# Substitutions in an antibody Fv modelled against a DUF4177 domain-containing protein

The target was a DUF4177 domain-containing protein from Actinomycetes, possibly a single domain of it, with the sequence: MGFMNDAKANVAADAARKAREKGQRVLVYKFIEANQSSKSTAPMQGMAEQIEAVEAHGWRLDQMAAAEGKTFTGERVALVCIFRAV

The starting binder was an antibody Fv with the sequence: VH: QVQLVQSGAEVKKPGASVKVSCKASGYTFTQHMMHWVRQAPGQGLEWIGYIVPRIDRAYYNQKFKNRVTMTRDTSTSTAYMELSRLRSEDTAVYYCAREDFSVDLYTTEFDIWGQGTTLTVSS VL: DIQMTQSPSSLSASVGDRVTITCKASQSLLYDGNDDLNWYQQKPGKAPKLLIYAASKLASGVPSRFSGSGSGTDFTLTISPVQAEDFATYYCQQLLKPERTFGAGTKLELK

In silico complex, binder last:
Amino acid sequence: MGFMNDAKANVAADAARKAREKGQRVLVYKFIEANQSSKSTAPMQGMAEQIEAVEAHGWRLDQMAAAEGKTFTGERVALVCIFRAV
Amino acid sequence: QVQLVQSGAEVKKPGASVKVSCKASGYTFTQHMMHWVRQAPGQGLEWIGYIVPRIDRAYYNQKFKNRVTMTRDTSTSTAYMELSRLRSEDTAVYYCAREDFSVDLYTTEFDIWGQGTTLTVSS
Amino acid sequence: DIQMTQSPSSLSASVGDRVTITCKASQSLLYDGNDDLNWYQQKPGKAPKLLIYAASKLASGVPSRFSGSGSGTDFTLTISPVQAEDFATYYCQQLLKPERTFGAGTKLELK
Repeated sequence: MGFMNDAKANVAADAARKAREKGQRVLVYKFIEANQSSKSTAPMQGMAEQIEAVEAHGWRLDQMAAAEGKTFTGERVALVCIFRAV
Repeated sequence: QVQLVQSGAEVKKPGASVKVSCKASGYTFTQHMMHWVRQAPGQGLEWIGYIVPRIDRAYYNQKFKNRVTMTRDTSTSTAYMELSRLRSEDTAVYYCAREDFSVDLYTTEFDIWGQGTTLTVSS
Repeated sequence: DIQMTQSPSSLSASVGDRVTITCKASQSLLYDGNDDLNWYQQKPGKAPKLLIYAASKLASGVPSRFSGSGSGTDFTLTISPVQAEDFATYYCQQLLKPERTFGAGTKLELK
């Protein structure tokens, strides 16, 4: 079930690269967890790879908050992250 | 326009190696995975593997393990597939295909294909 | 690996017919609310062309006479009405696993 993690990391990396090219000093990025119906503690699959993909383009994770939203297919956990240019 | 242009036809003897190129244009090369798919004469499509050009990391079909290497050159937006220890059953058309990812649907598809590279392996 | 079984392996049809092609996966392709199943058309000597993604979504520029349906393990491609340019080989593909497995193909021939 991890094959989409490469695609998600590519999207995150592209956003991070573009933000640096624009001269941004802060990047706010929302990472969305796949709807897995899990109610137990577990690693957030693919989240580390996406954060690493952003940080590889001159960003450092500074703050994060969890959020929930309702979609057509159900609720999803999101991490709203603030990255600062390094 | 988005396109994938592959290297020309190859004729090889058993035991040799071949390296096929796939040059991408019209999009950001590191934003998409690149897949390789082959098709033997009169046969169906067979997936070989993919590369993540952003990090130079490949994932291979187990059938080709130890015989296939996928690489890329981001400065020329070119992906490569090398197949070694060739056999007659490796005779096929080899395609590169771009994987497009829909963030809204969380689905992927091979939306752009190269024209194919014919490999003939014969003694 | 996910096994993809297409049927029939070939069929004959006339222009104007309605044809259906089926694809069965060895395990459910439903993930996160969508089915990871695509359909491709291939004509001799040409690269495959995407027709349908996410089981039922038409790719850009694909005529509405093509439609995809099904969910989970059982999927159908329907062509109605068949046109002269539709005589080709059709492949389903699963994208749930990294091993992007294709079905063996269904050849649509002029009767």

The site lay mainly along the target's N-terminal helix, which offered a hydrophobic surface (Phe3, Met4, Ala7 and Val11) beside a row of polar residues (Asp6, Asn10 and Asp14). The heavy-chain loops covered much of this helix, while the light-chain loops met its N-terminal end and reached target Arg76 on a strand. Residues are numbered sequentially along each chain.

All structures and binding effects described here came from computation, not experiment. Each design was made from, and compared with, the best one up to that point, called the working design.

## Heavy-chain Y106R / light-chain P98T

In the starting design, heavy-chain Tyr106 lay against target Lys8, and light-chain Pro98 against target Phe3. With arginine and threonine in their places, the design ranked lower. Its binding mode was uncertain, but a positive charge beside a lysine, or a less rigid CDR-L3, could have been responsible.

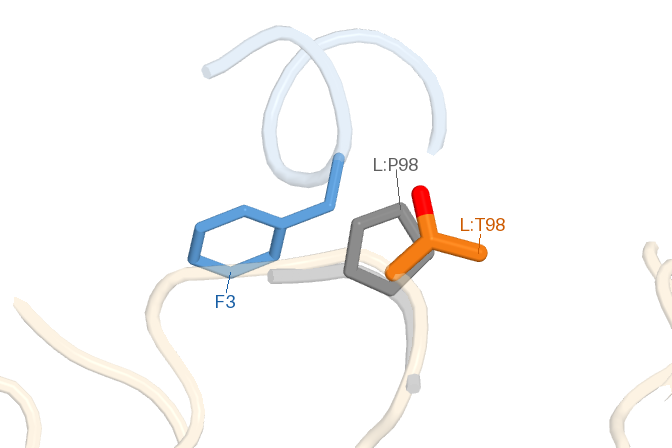
Light-chain P98T is overlaid on the earlier pose beside target Phe3, with the old side chain gray, the new one orange and the target blue. Only one of the repeated predictions is pictured each time, with dashes for its possible hydrogen bonds; a bond that most other predictions lack is treated as absent in the text.

## Heavy-chain V52T/F101M

These substitutions replaced heavy-chain Val52, which rested on target Asp6, and Phe101, whose ring covered target Met4, Ala7 and Val11. Predicted affinity decreased. The new side chains could not be placed reliably, although a flexible methionine might cover the helix's hydrophobic face less well than a flat ring.

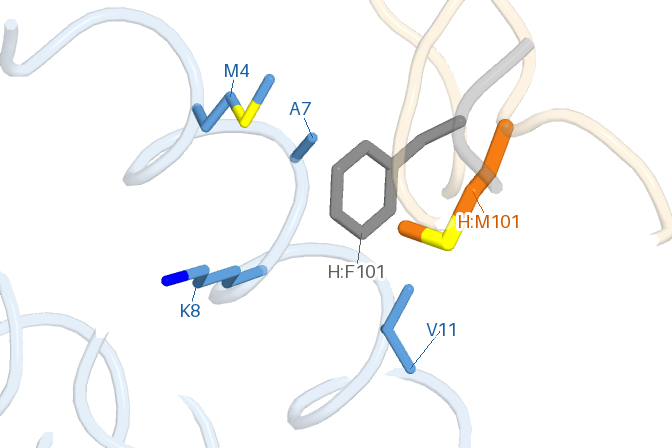
Heavy-chain F101M is superposed on the earlier pose with target Met4, Ala7, Lys8 and Val11.

## Heavy-chain Y50F / light-chain D32N

Heavy-chain Tyr50 hydrogen-bonded to target Asp6, and light-chain Asp32 formed a salt bridge with target Arg76. Changing them to phenylalanine and asparagine gave a poorer predicted binder. No dependable complex emerged. Both substitutions roughly preserved shape, which pointed to the missing hydroxyl, the missing charge or both.

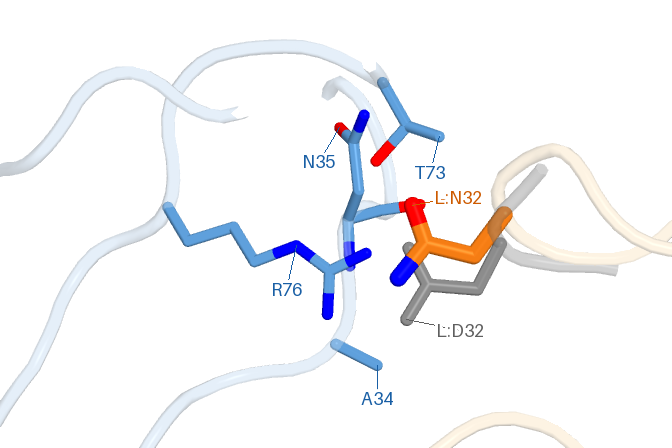
Light-chain D32N is overlaid on the earlier pose near target Asn35, Thr73 and Arg76.

## Heavy-chain T30Y / light-chain P98V

Tyrosine replaced heavy-chain Thr30, which only grazed target Asn10, and valine replaced light-chain Pro98 against target Phe3. Predicted binding was reduced, and the new contacts were unresolved. Both polar and hydrophobic replacements of the proline had now accompanied a loss, hinting that its ring mattered, though neither was tested alone.

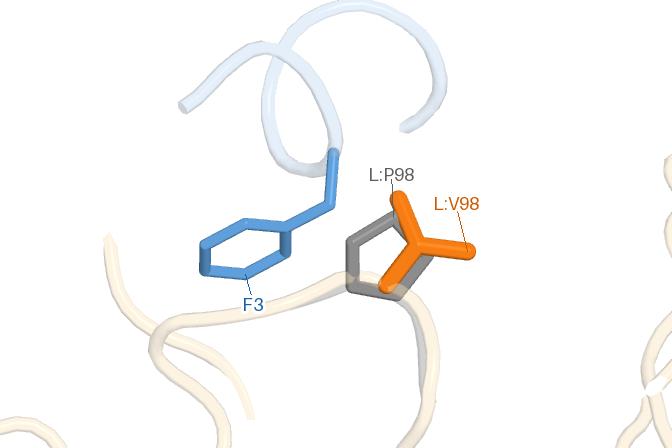
Light-chain P98V is shown on the earlier pose beside target Phe3.

## Heavy-chain R54Q/T107M

Heavy-chain Arg54, which lay along target Ala9 and Ala13 and hydrogen-bonded to Asn10, became glutamine. Heavy-chain Thr107, which had no persistent contact, became methionine. This design was expected to be a weaker binder. Its orientation was unclear, but glutamine may have been too short to reproduce the arginine's contacts.

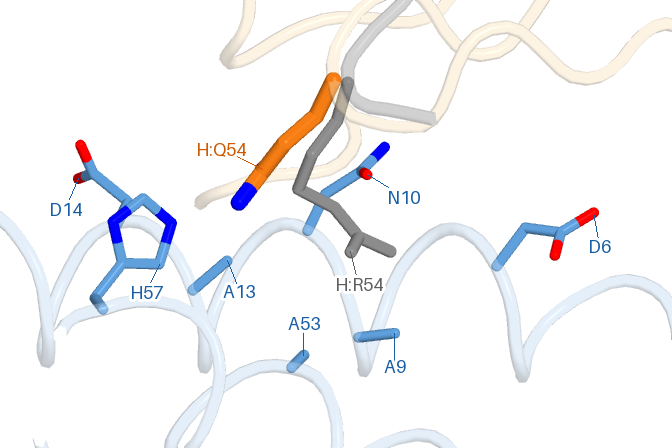
Heavy-chain R54Q is overlaid on the earlier pose among target residues including Ala9, Asn10 and Ala13.

## Heavy-chain M33F / light-chain D32A

Phenylalanine took the place of heavy-chain Met33 against target Asp6 and Ala7, and alanine that of light-chain Asp32, the partner of target Arg76. The design ranked lower and yielded no trustworthy geometry. Alanine could not form the salt bridge, and a rigid ring may have fitted badly so near the helix.

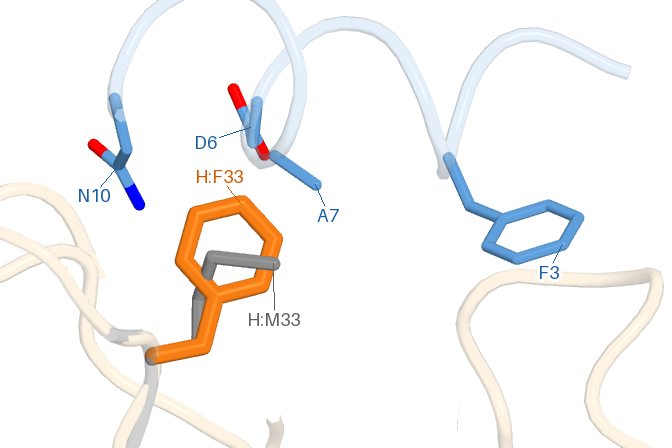
Heavy-chain M33F is set on the earlier pose with target Phe3, Asp6, Ala7 and Asn10.

## Heavy-chain Q31S

Heavy-chain Gln31 in CDR-H1, which leaned on target Asp14 and hydrogen-bonded to it, was shortened to serine. Predicted affinity increased, and this became the working design. Ser31 made only glancing contact with target Asn10 and Asp14, so the contacts did not explain the gain. One possibility was that ordering the long glutamine had cost more than its hydrogen bond returned.

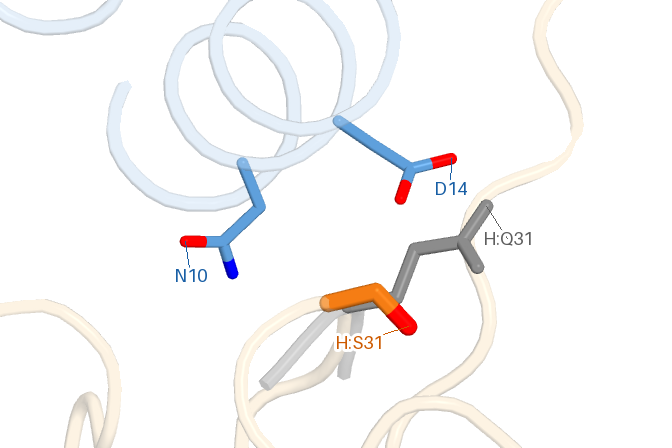
Heavy-chain Q31S is shown with target Asn10 and Asp14.

## Heavy-chain M33K / light-chain L96V

Lysine replaced heavy-chain Met33 over target Asp6 and Ala7, and valine replaced light-chain Leu96, which brushed target Met1, Gly2 and Phe3. The result was a far poorer predicted binder, with no well-defined interface. Despite the nearby aspartate, the methionine's position may have been too enclosed for a long, charged side chain.

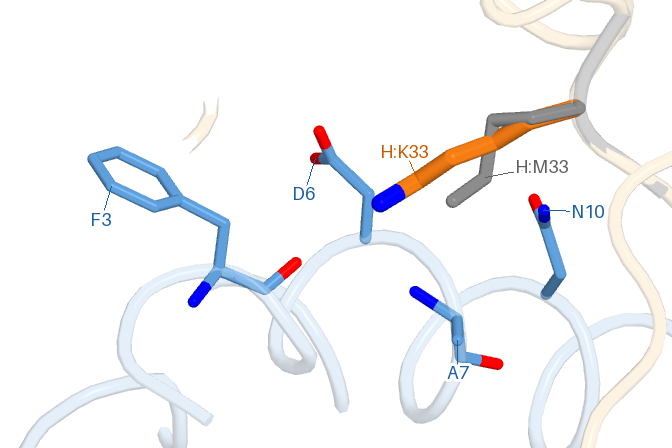
Heavy-chain M33K is overlaid on the earlier pose with target Phe3, Asp6, Ala7 and Asn10.

## Heavy-chain Y50R / light-chain D32P

Heavy-chain Tyr50, the hydrogen-bond partner of target Asp6, became arginine, and light-chain Asp32 became proline. In the working design, Asp32 paired with target Arg76, bonded to the backbone of target Asn35, and used its own backbone to bond to target Thr73. Predicted binding was greatly reduced. The complex was not reliably modelled, but proline, lacking both a carboxylate and a backbone NH, probably could not sustain this network.

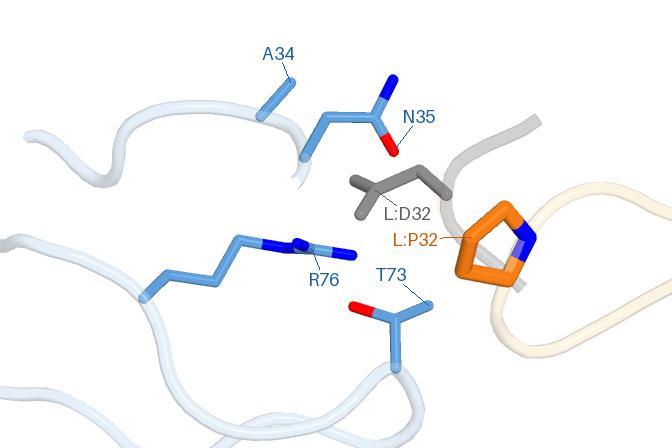
Light-chain D32P is shown with target Ala34, Asn35, Thr73 and Arg76.

## Heavy-chain R54D / light-chain R100K

Aspartate replaced heavy-chain Arg54, which contacted target Ala9 and Asn10, and lysine replaced light-chain Arg100, now only lightly touching target Phe3. This design ranked far lower. Without a credible binding mode, the shortening and charge reversal at position 54 could only be suspected, as the more drastic change.

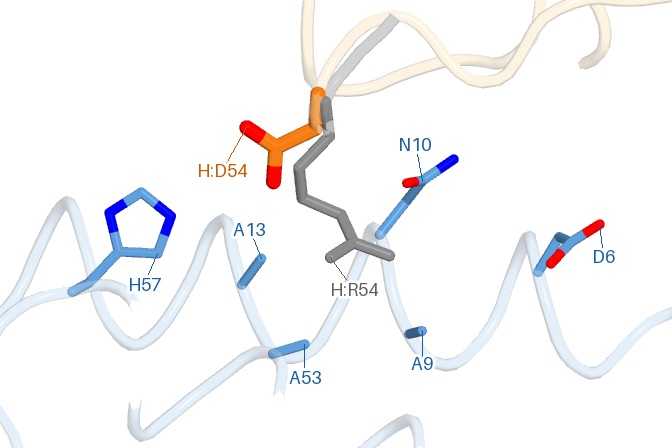
Heavy-chain R54D is superposed on the earlier pose near target Asp6, Ala9, Asn10 and Ala13.

## Heavy-chain R54H/T108L

Heavy-chain Arg54, beside target Ala9 and Asn10, was next changed to histidine, while heavy-chain Thr108, which skimmed target Met4 and Ala7, became leucine. Predicted affinity decreased sharply, and the contacts could not be assigned. Every replacement of Arg54 had accompanied a loss, suggesting that its reach mattered, although each came with a second substitution.

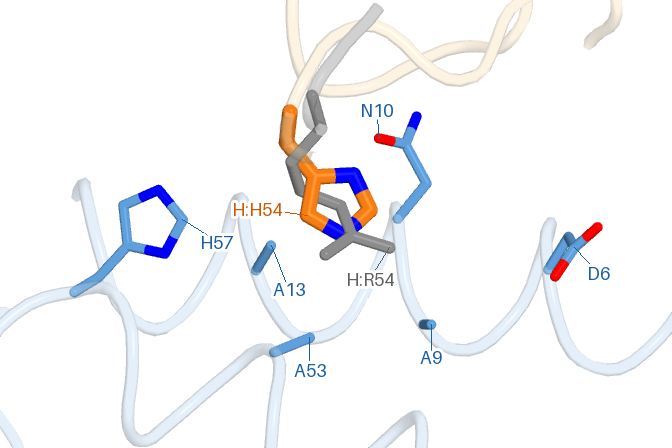
Heavy-chain R54H is shown near target Asp6, Ala9, Asn10 and Ala13.

## Heavy-chain M33R/L105F

This design put arginine at heavy-chain Met33, against target Asp6 and Ala7, and phenylalanine at heavy-chain Leu105, which made no lasting contact. It was expected to be a much weaker binder. Its placement was uncertain, but as with lysine, length and charge at position 33 were plausible causes.

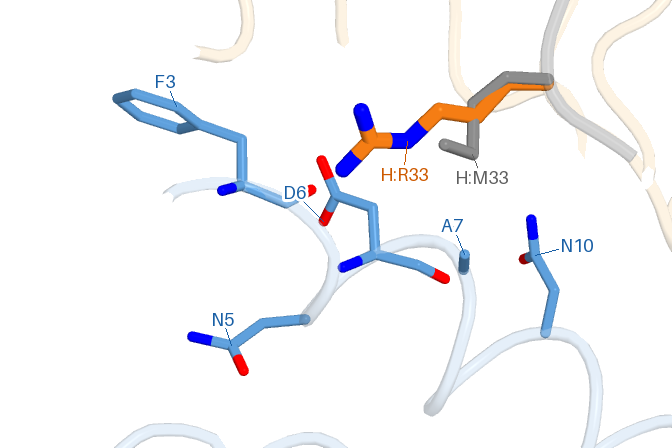
Heavy-chain M33R is overlaid on the earlier pose near target Phe3, Asp6, Ala7 and Asn10.

## Heavy-chain M33N / light-chain R100S

Asparagine replaced heavy-chain Met33 over target Asp6 and Ala7, and serine replaced light-chain Arg100 at the edge of target Phe3. Predicted binding was improved, and both substitutions joined Q31S in the working design.

Asn33 hydrogen-bonded to target Asn10, and Ser100 sat against target Phe3. Heavy-chain His35 and framework Trp47 also closed on Phe3, while heavy-chain Ser31 gained a hydrogen bond to target Asp14. The smaller side chains may have let the helix settle deeper, consistent with the losses seen with phenylalanine, lysine and arginine at position 33. The two contributions could not be separated.

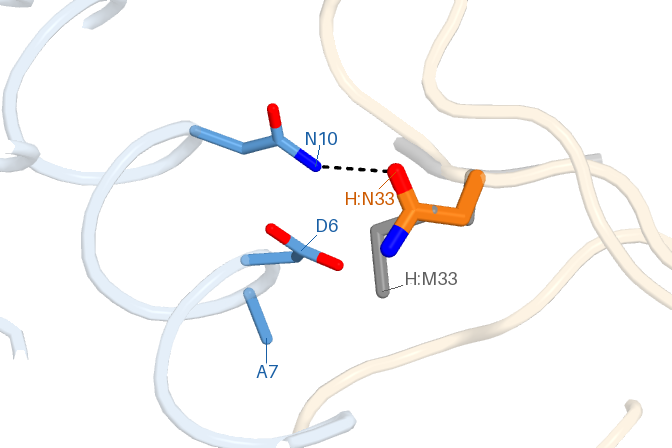
Heavy-chain M33N is shown with target Asp6, Ala7 and Asn10.

## Heavy-chain Y50F/Y106S

Heavy-chain Tyr50, which now touched target Phe3 as well as bonding to Asp6, became phenylalanine, and heavy-chain Tyr106, against target Lys8, became serine. The design ranked far lower.

Phe50 kept the Phe3 contact but lost the hydrogen bond, and Ser106 merely grazed target Met4. The binder shifted, losing the bond from heavy-chain Ser31 to target Asp14 and the contacts of heavy-chain His35 and Trp47 with target Phe3. One or both tyrosines probably helped hold the helix in register, in keeping with the earlier losses when each was replaced.

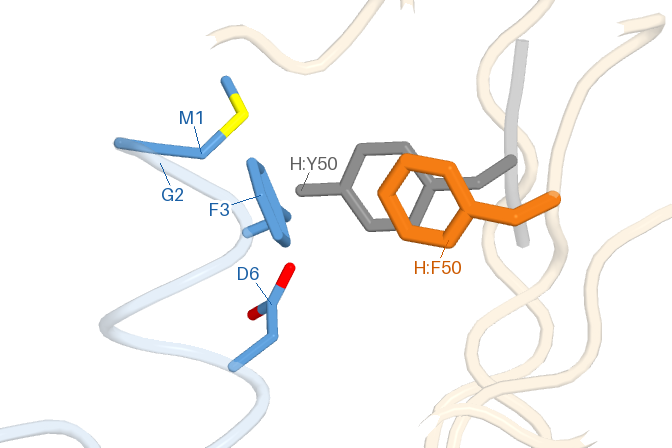
Heavy-chain Y50F is shown with target Met1, Gly2, Phe3 and Asp6.

## Heavy-chain F101Y/T107V

Tyrosine replaced heavy-chain Phe101, which spanned target Met4, Ala7, Lys8 and Val11, and valine replaced heavy-chain Thr107, now in marginal contact with target Met4. Predicted binding was essentially unchanged, and neither substitution was kept. Both new residues repeated the old contacts, and heavy-chain Val103 gained contact with target Val11. Set beside the earlier methionine design, this suggested that the aromatic ring mattered and an added hydroxyl was tolerated.

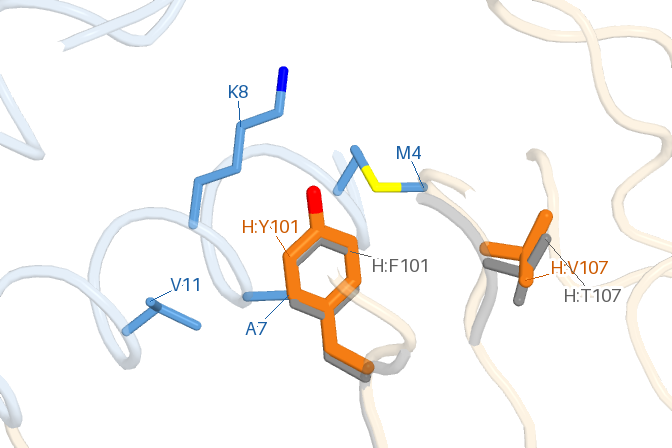
Heavy-chain F101Y/T107V is shown with target Met4, Ala7, Lys8 and Val11.

## Heavy-chain E99W

Heavy-chain Glu99, which made slight contact with target Phe3 and Ala7, was changed to tryptophan. This alone produced a far poorer predicted binder. Trp99 pressed against target Phe3, and heavy-chain Tyr50 gained a hydrogen bond to that residue's backbone. However, heavy-chain His35 and Trp47 lost Phe3, and heavy-chain Ser31 lost its bond to target Asp14. The bulky indole probably displaced Phe3 from its pocket, gaining local contact at the expense of the overall fit.

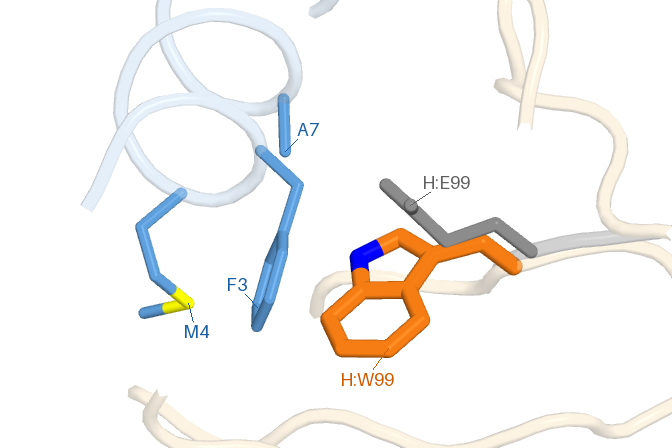
Heavy-chain E99W is shown with target Phe3, Met4 and Ala7.

## Heavy-chain T108L / light-chain D36N

Leucine replaced heavy-chain Thr108, by now without consistent target contact, and asparagine replaced light-chain Asp36, which brushed target Met4. Predicted affinity increased, and both substitutions were kept.

Leu108 packed against target Phe3 and Met4, while Asn36 remained at the fringe of Met4. Added hydrophobic contact, removal of a charge beside the methionine, or both could explain the gain. The earlier loss with R54H/T108L therefore more likely reflected the histidine, although the background had also changed.

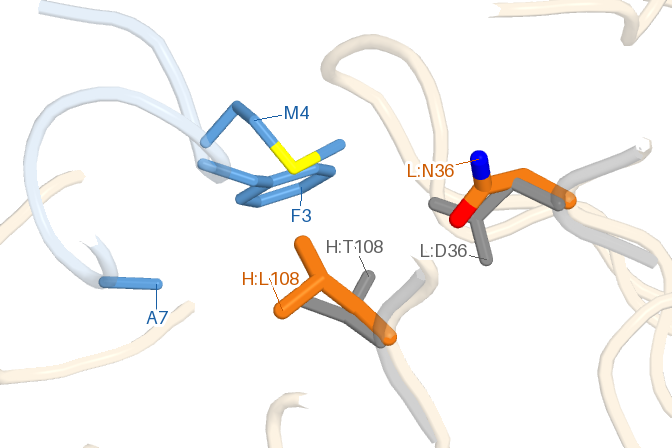
Heavy-chain T108L and light-chain D36N are shown with target Phe3, Met4 and Ala7.

## Heavy-chain Q31S/M33N/T108L with light-chain D36N/R100S

The best design combined these five substitutions, ranked far higher than the start and had a confidently predicted interface. Its sequence was: VH: QVQLVQSGAEVKKPGASVKVSCKASGYTFTSHNMHWVRQAPGQGLEWIGYIVPRIDRAYYNQKFKNRVTMTRDTSTSTAYMELSRLRSEDTAVYYCAREDFSVDLYTLEFDIWGQGTTLTVSS VL: DIQMTQSPSSLSASVGDRVTITCKASQSLLYDGNDNLNWYQQKPGKAPKLLIYAASKLASGVPSRFSGSGSGTDFTLTISPVQAEDFATYYCQQLLKPESTFGAGTKLELK

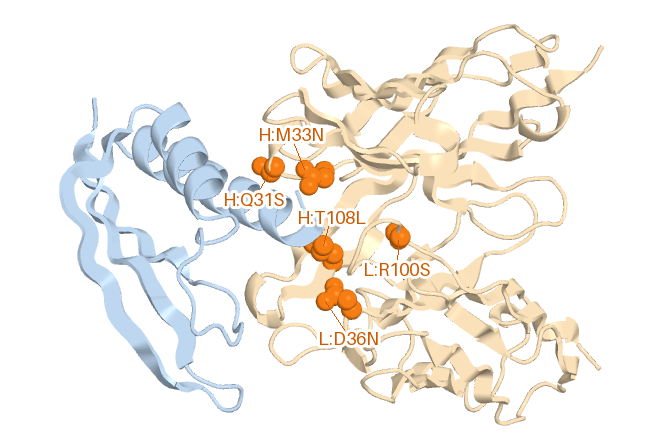
The whole final complex is shown with the target pale blue, the binder pale orange and the side chains that differ from the start as orange spheres.

## What the predictions favored

The predictions favored a binder that enclosed target Phe3 without crowding it. Heavy-chain His35, Trp47, Tyr50 and Leu108 formed this pocket with light-chain Leu95, Pro98 and the small Ser100. The adjoining hydrophobic face suited an aromatic ring, phenylalanine or tyrosine, at heavy-chain position 101. It was flanked by heavy-chain Val103 on target Val11, light-chain Tyr31 on target Met4 and heavy-chain Tyr59 on target Met1.

Along the polar row, the favored heavy-chain partners were Tyr50 for target Asp6, a compact Asn33 and a long Arg54 for target Asn10, and a short Ser31 for target Asp14. An aspartate at light-chain position 32 complemented target Arg76.

The changes to avoid were tryptophan at heavy-chain position 99 and, less certainly because they came in pairs, bulky or positively charged residues at heavy-chain position 33 and replacement of heavy-chain Tyr50, Arg54 or Tyr106, or of light-chain Asp32 or Pro98. Overall, predicted binding was best with small side chains where the helix approached closely, hydrophobic ones around target Phe3 and Met4, and the polar anchors left intact.